Mutating a minibinder against an Imm70 family immunity protein

Target, an Imm70 family immunity protein from Pseudomonadota: MTIALKQENVITEIGPGGILHSLCSTIAYRLESGKWGEKYPLIMNGLYQGMLGQKDAGLALAEMQAIKEGLSQLKLDQVIWDIENPLQLPPWGLNVGGDLKNIDSYYVTTSGRNLVNEIIDNLESLKEFGGTLEIISYDGRPPVL

Starting binder, 63 residues: NIEEIEEKFEERMEKLAKRGLSKKSRRRVRYFFEKAIKKGRYNFEIVVRKDGKVIEYIRFSIV

Backbone model:
């Protein structure tokens, strides 16, 4: 199943839901002392489990920028694949490229874009143009052009 | 060839306007396109929905 960020008429593809779950599991375990949403509730509870409106965009952006900084201080072996199973390794391992130094750059969308940066871009757009930002599933198939 | 991609994007923006996509929605689409150009390699996708149904799907690949 492929998931995406949806902001009104714009879709930003992420990929398998496990990638986003791992990102959020790493945030909760490493940056929130295992207490989901305690430090970054707009990202962890708002976006991941619901939706964000324009009124929350500025604070959510600040949360995500702090998350990006925190992830940049973490080594690749600190990735949490699933907060319910913290010792479980990702299916494709920890070494996915020669340029990867920290967890900020570890999470990549199906199209090869930095997932953390895509979330930040979507929050900036939400702040600028309004509407809602939410996570959707694609039913597994994008439209053919 | 960035110039060809930009030219094709402007053609699609005109089509979106003729299909009734609001000015705000078109500005949002342009924002993401300009970010993709600035960042280099980027697959850009937009789904245009009306009445809960997908009515158009736009994809660009930027290398």
């Amino acid at each position: 199943m492929t998931i995406a960020l949806k902001q009104e008429n714009v879709i930003t593809e992420i990929g398998p839901g496990g990638i986003l779950h791992s990102l959020c599991s790493t945030i909760a375990y490493r940056l929130e002392s295992g207490k989901w949403g305690e430090k970054y509730p707009l990202i962890m509870n708002g976006l991941y489990q619901g939706m964000l409106g324009q009124k929350d965009a500025g604070l959510a952006l600040a949360e995500m920028q702090a998350i990006k900084e925190g992830l940049s201080q973490l080594k690749l072996d600190q990735v949490i694949w699933d907060i319910e199973n913290p010792l479980q390794l990702p299916p494709w391992g920890l070494n996915v490229g020669g340029d990867l130094k920290n967890i900020d750059s570890y999470y990549v969308t199906t199209s090869g874009r930095n997932l953390v940066n895509e979330i930040i871009d979507n929050l900036e757009s939400l702040k600028e143009f309004g509407g809602t930002l939410e996570i959707i599933s694609y039913d597994g198939r994008p439209p053919v052009l | 060839n960035i110039e060809e991609i930009e030219e094709k994007f402007e053609e699609r923006m005109e089509k979106l306007a003729k299909r009734g996509l609001s000015k705000k929605s078109r500005r949002r689409v342009r924002y993401f396109f300009e970010k993709a150009i600035k960042k280099g390699r980027y697959n850009f996708e937009i789904v245009v929905r009306k009445d809960g149904k997908v009515i158009e799907y736009i994809r660009f690949s930027i290398v």

The site combined a target helix bearing D121, E124, S125 and F129 with a strand running through V10, I11 and E13 and nearby loops holding N9 and R113. The binder approached with its second helix and its strands. All structures and binding effects here were computed, not observed. Each mutant was compared with its parent, the best binder up to that point.

The first mutant was R28I. The helical arginine had lain against target Q7, E8, V10 and F129, hydrogen bonding to Q7 and the G130 backbone. The mutation left a stronger predicted binder, which became the parent. Isoleucine kept the packing without the hydrogen bonds, suggesting that this spot favored a compact nonpolar group.

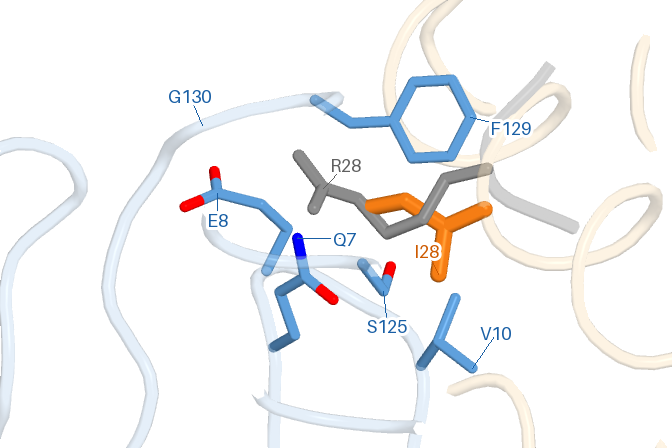
R28I beside target Q7, E8, V10 and F129, with the old side chain gray, the new one orange and target residues blue. These views use one predicted model apiece and draw its polar contacts as dashes; the discussion ignores those that don't recur across predictions.

R27L+I28V altered neighbors that both touched target F129. In this variant, modelled binding was weaker than in the parent. No reliable pose emerged, so neither mutation could be singled out.

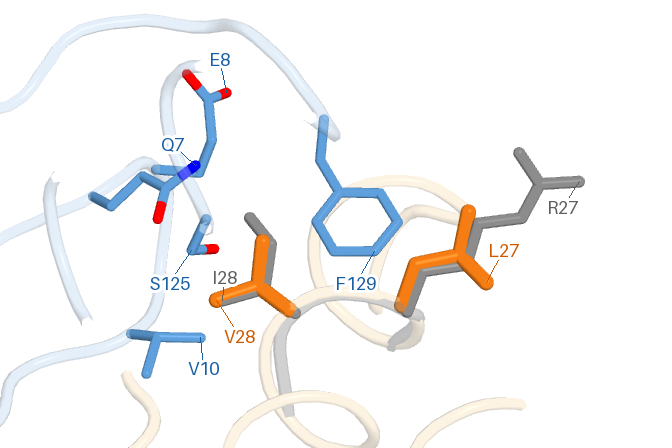
R27L+I28V near target Q7, V10 and F129.

In Y31F+Y57R, the helical Y31 had hydrogen bonded to target E124 and touched S125 and F129, while Y57, on the second strand, had rested on target P142, P143 and L145. The pair appeared to boost predicted binding and was kept. F31 packed against target E124, S125 and F129, while R57 formed a salt bridge to E13 and a hydrogen bond to Y138. Either the nonpolar ring or the new charge pair could have been responsible.

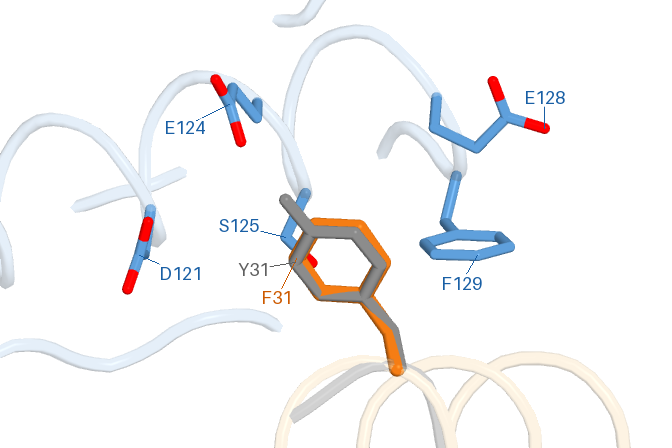
Y31F among target E124, S125, E128 and F129.

K35N+E45W replaced a helical lysine paired with target D121 and E124, and a first-strand glutamate close to the like-charged target E13. It produced no net change in computed binding, and the parent stood. N35 hydrogen bonded to the same acids, and W45 reached target S111, P142 and P143. New packing may have offset the lost salt bridges.

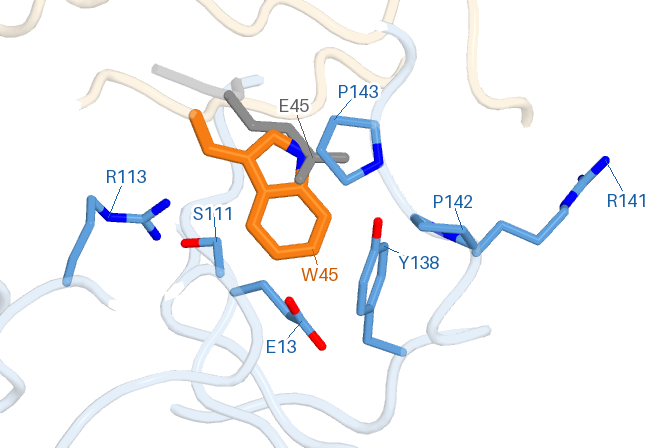
E45W near target E13, S111, P142 and P143.

L21M+F31L+V54L changed a loop leucine touching target N9, the ring against target F129 and a strand valine without a steady contact. These mutations were expected to make binding much weaker. The complex could not be placed with confidence; losing the ring was a plausible but untested cause.

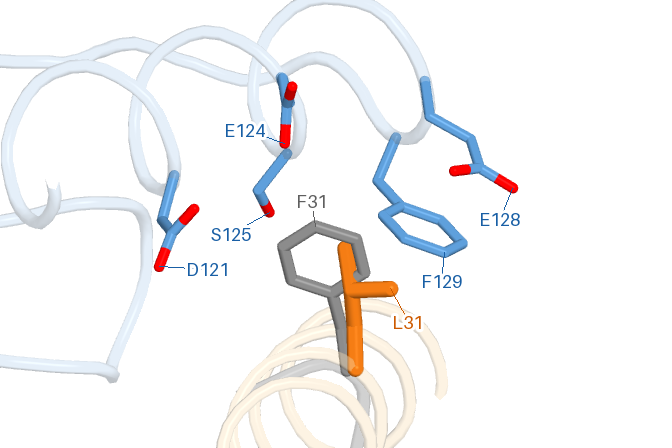
F31L near target E124, S125 and F129.

K35L+E45K returned to the lysine paired with the target's acids and the glutamate near target E13. Predicted affinity held steady, and the parent stayed. L35 retained packing on target D121, while K45 only grazed I11 and E13. Neither original charge seemed essential, although the effects could have cancelled.

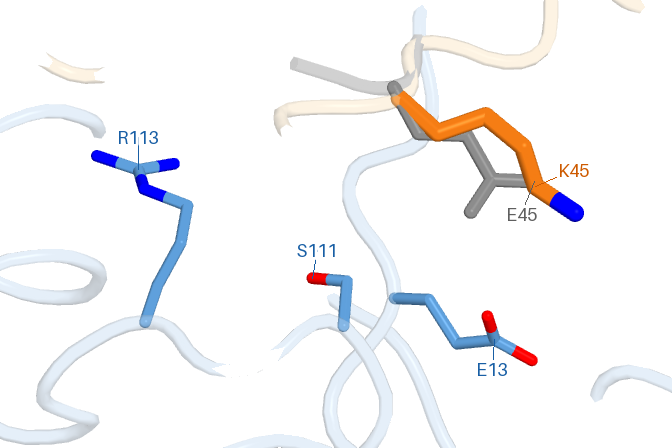
E45K near target E13, S111 and R113.

S22P+F32L changed a loop serine grazing target N9 and a helical phenylalanine against target T12, D121, N122 and S125. It gave a stronger modelled binder and became the parent. P22 still only brushed target N9 and L32 packed on D121 alone, but binder S25 gained a hydrogen bond to the N9 backbone. A stiffer loop or a smaller side chain may have let the helix settle closer.

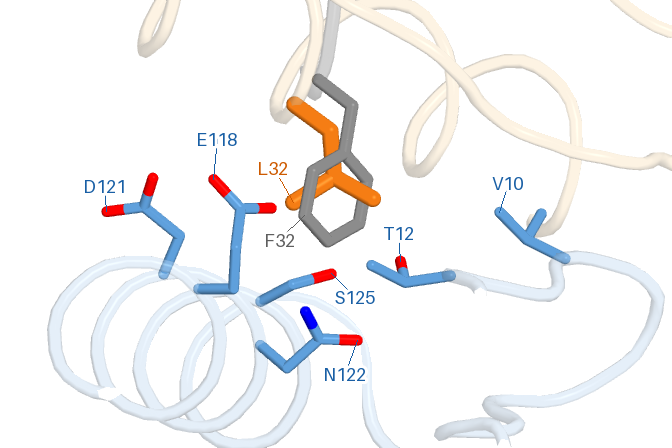
F32L among target V10, T12, D121, N122 and S125.

V47I enlarged a strand residue that shared a backbone hydrogen bond with target I11 and touched I11 and E13. Computed binding was about as strong as in the parent, which was retained. Isoleucine lost the E13 contact but preserved both interactions with I11, which probably mattered more.

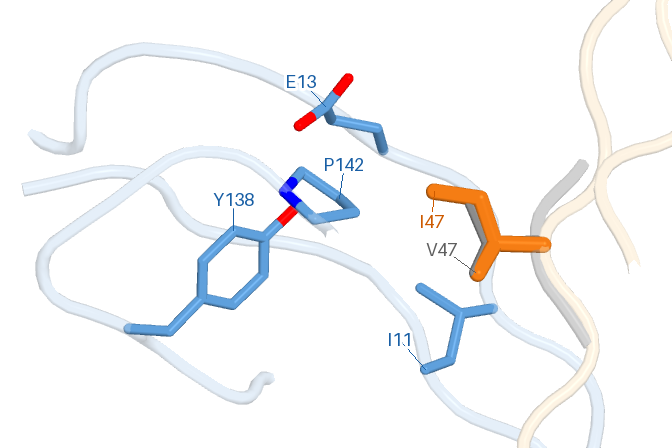
V47I near target I11, E13 and Y138.

L32I rearranged the side chain resting on target D121. It appeared to compromise predicted binding severely. I32 touched target T12 instead, and hydrogen bonds from binder S25 and N43 to the target backbone disappeared. Branching next to the backbone, which suits helices less well, may have shifted the binder.

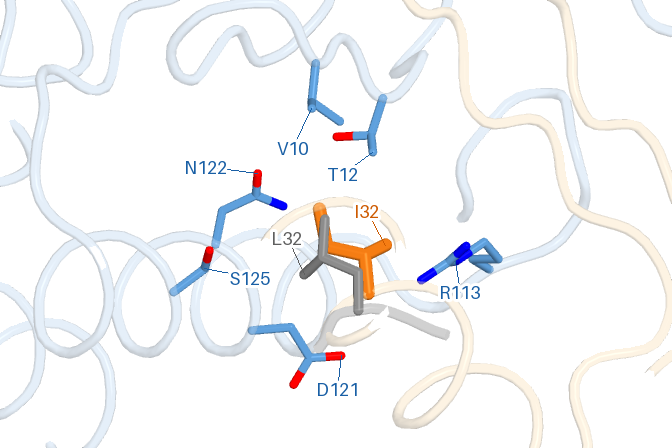
L32I near target V10, T12 and D121.

L21E+L32K put charges in place of the leucines touching target N9 and D121. It produced a large loss in modelled binding. No dependable pose was found, though burying either charge could have been costly.

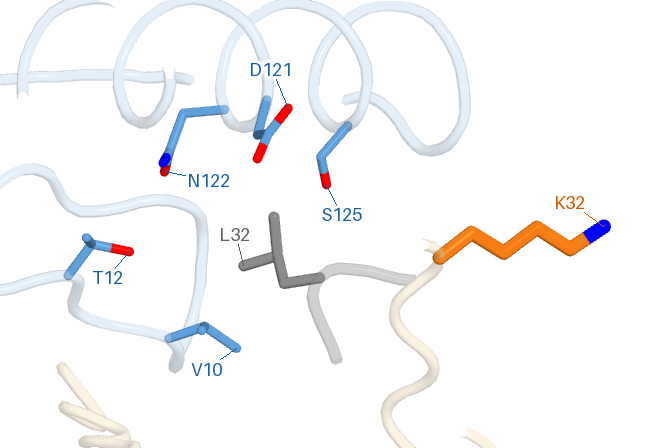
L32K, laid onto the parent's pose, near target V10, T12 and D121.

R41F removed a loop arginine that formed salt bridges with target E118 and D121 but lay near target R113. It was expected to make binding weaker. Phenylalanine found no lasting contact, and the bridge from binder R57 to target E13 also went. Attraction to the acids had apparently outweighed repulsion from R113.

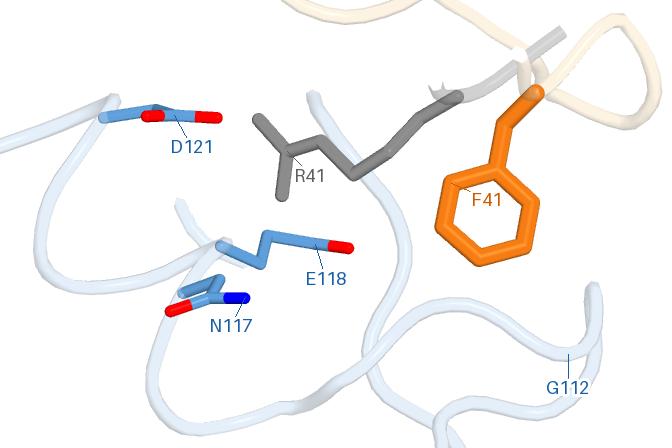
R41F near target N117, E118 and D121.

K50P changed a first-strand lysine that only skimmed target N9. Predicted affinity fell. Proline skimmed it too, while binder N43 lost its packing on target R113. The local contacts explained little, but proline may have distorted the strand.

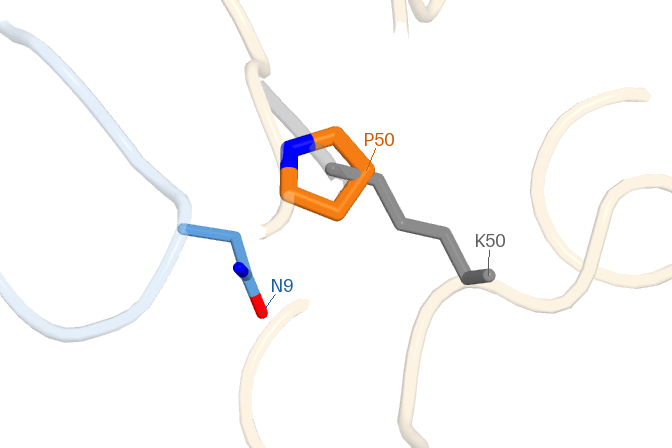
K50P beside target N9.

K24Y+V29A altered helical residues packed against target E8 and V10, respectively. It left a weaker computed binder. Y24 added a hydrogen bond to target E8, but A29 scarcely reached V10, and binder S25 lost its bond to the target N9 backbone. Poorer packing may have outweighed the polar gain.

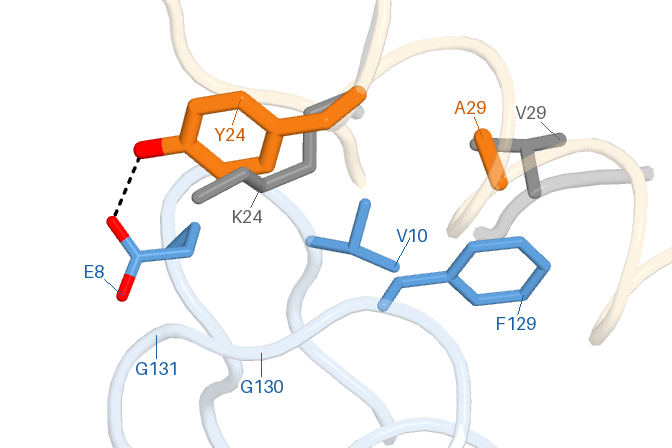
K24Y+V29A near target E8, V10 and F129.

N43V replaced a first-strand asparagine that hydrogen bonded to the target S111 backbone and lay against R113. In this mutant, predicted binding was far stronger, and it became the parent. Valine kept the packing on target R113, while binder E45 gained a hydrogen bond to S111 and a salt bridge to R113. Valine favors strands and may have positioned that glutamate better.

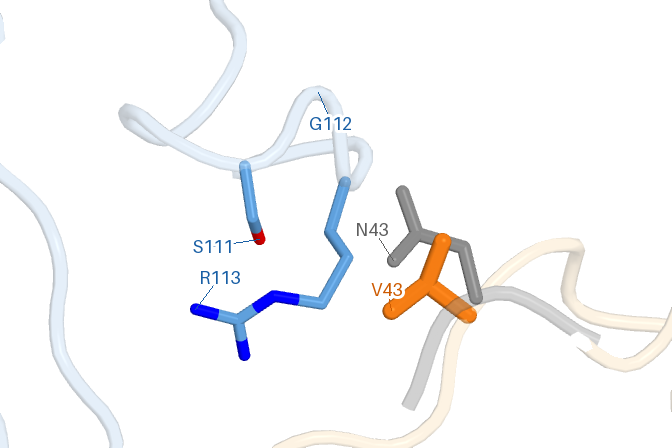
N43V beside target S111, G112 and R113.

R27E reversed the charge of a helical residue lying on target F129. It appeared to compromise modelled binding. Glutamate still touched F129, so direct packing offered little explanation; a negative charge may have been unwelcome near the acidic target helix.

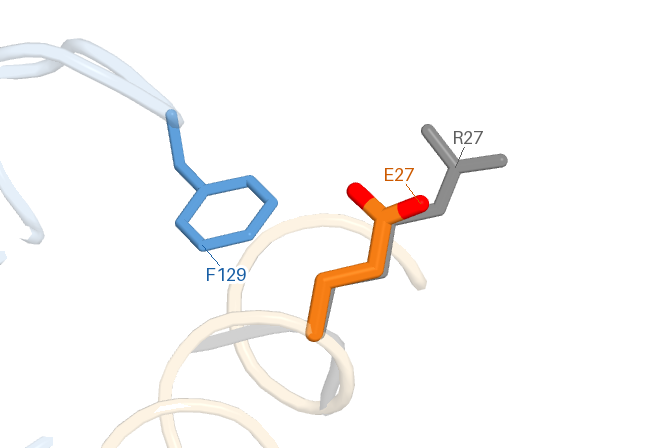
R27E beside target F129.

R12A+K39R+V48L changed a first-helix arginine with no steady contact, a second-helix lysine paired with target D121 and E124, and a strand valine grazing target N9. It produced a loss in computed binding. A12 stayed clear of the target, R39 kept D121 but exchanged E124 for N117, and L48 packed on V10. Binder R41 lost its contact with target N117, so the arginines may have competed, though no mutation was isolated.

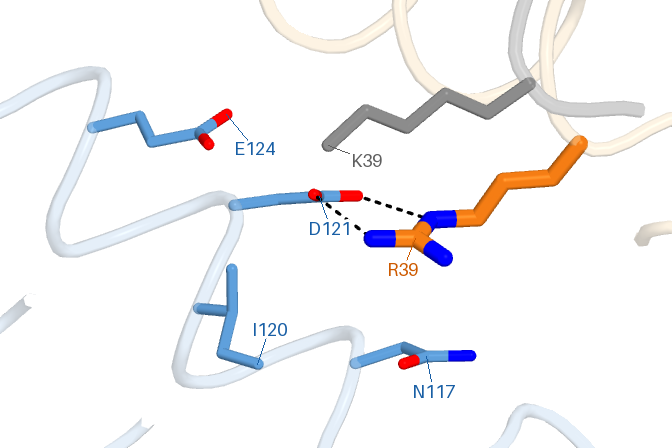
K39R near target N117, D121 and E124.

V47I+R49V+K50L altered the first strand. V47 had touched target I11, E13 and Y138, R49 had paired its backbone with target N9 while lying near the like-charged K6, and K50 had grazed N9. The combination was expected to make binding tighter and was kept. I47 and V49 preserved the backbone pairing, V49 packed on target N9 and I11, and L50 remained marginal. Since V47I had been neutral in an earlier parent, relief of the repulsion from K6 was a plausible contributor.

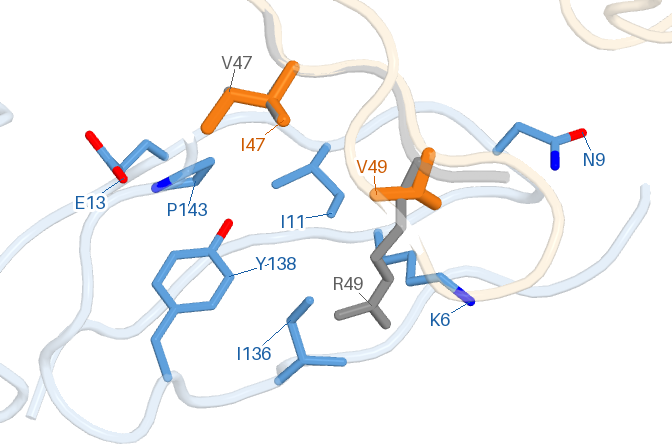
V47I+R49V near target K6, N9, I11 and E13.

This mutant was the best overall, with a confidently modelled interface and much stronger predicted binding than the start. It carried S22P+R28I+Y31F+F32L+N43V+V47I+R49V+K50L+Y57R.

Final binder: NIEEIEEKFEERMEKLAKRGLPKKSRRIVRFLFEKAIKKGRYVFEIIVVLDGKVIERIRFSIV

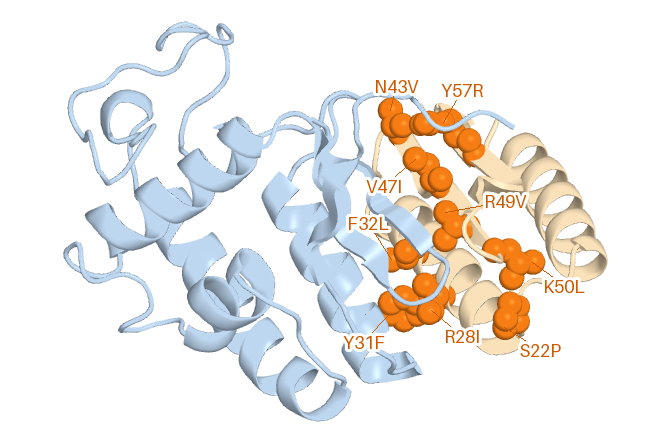
The final complex, with the target pale blue, the binder pale orange and side chains that differ from the start as orange spheres.

The predictions favored a nonpolar helix face, with binder I28, V29 and F31 covering target V10 and F129 and leucine at position 32 beside target D121. They also favored a binder strand paired with target N9 and I11, carrying branched nonpolar residues at 43, 47 and 49. Around this core, the best design set binder K39 and R41 against the acidic target helix, E45 against target R113 and R57 against target E13, while position 35 seemed tolerant. The changes to avoid were isoleucine at 32, glutamate at 27, phenylalanine at 41 and proline at 50. Shrinking residues 28, 29 or 31 and charging 21 or 32 were also disfavored, though only in combination with other mutations.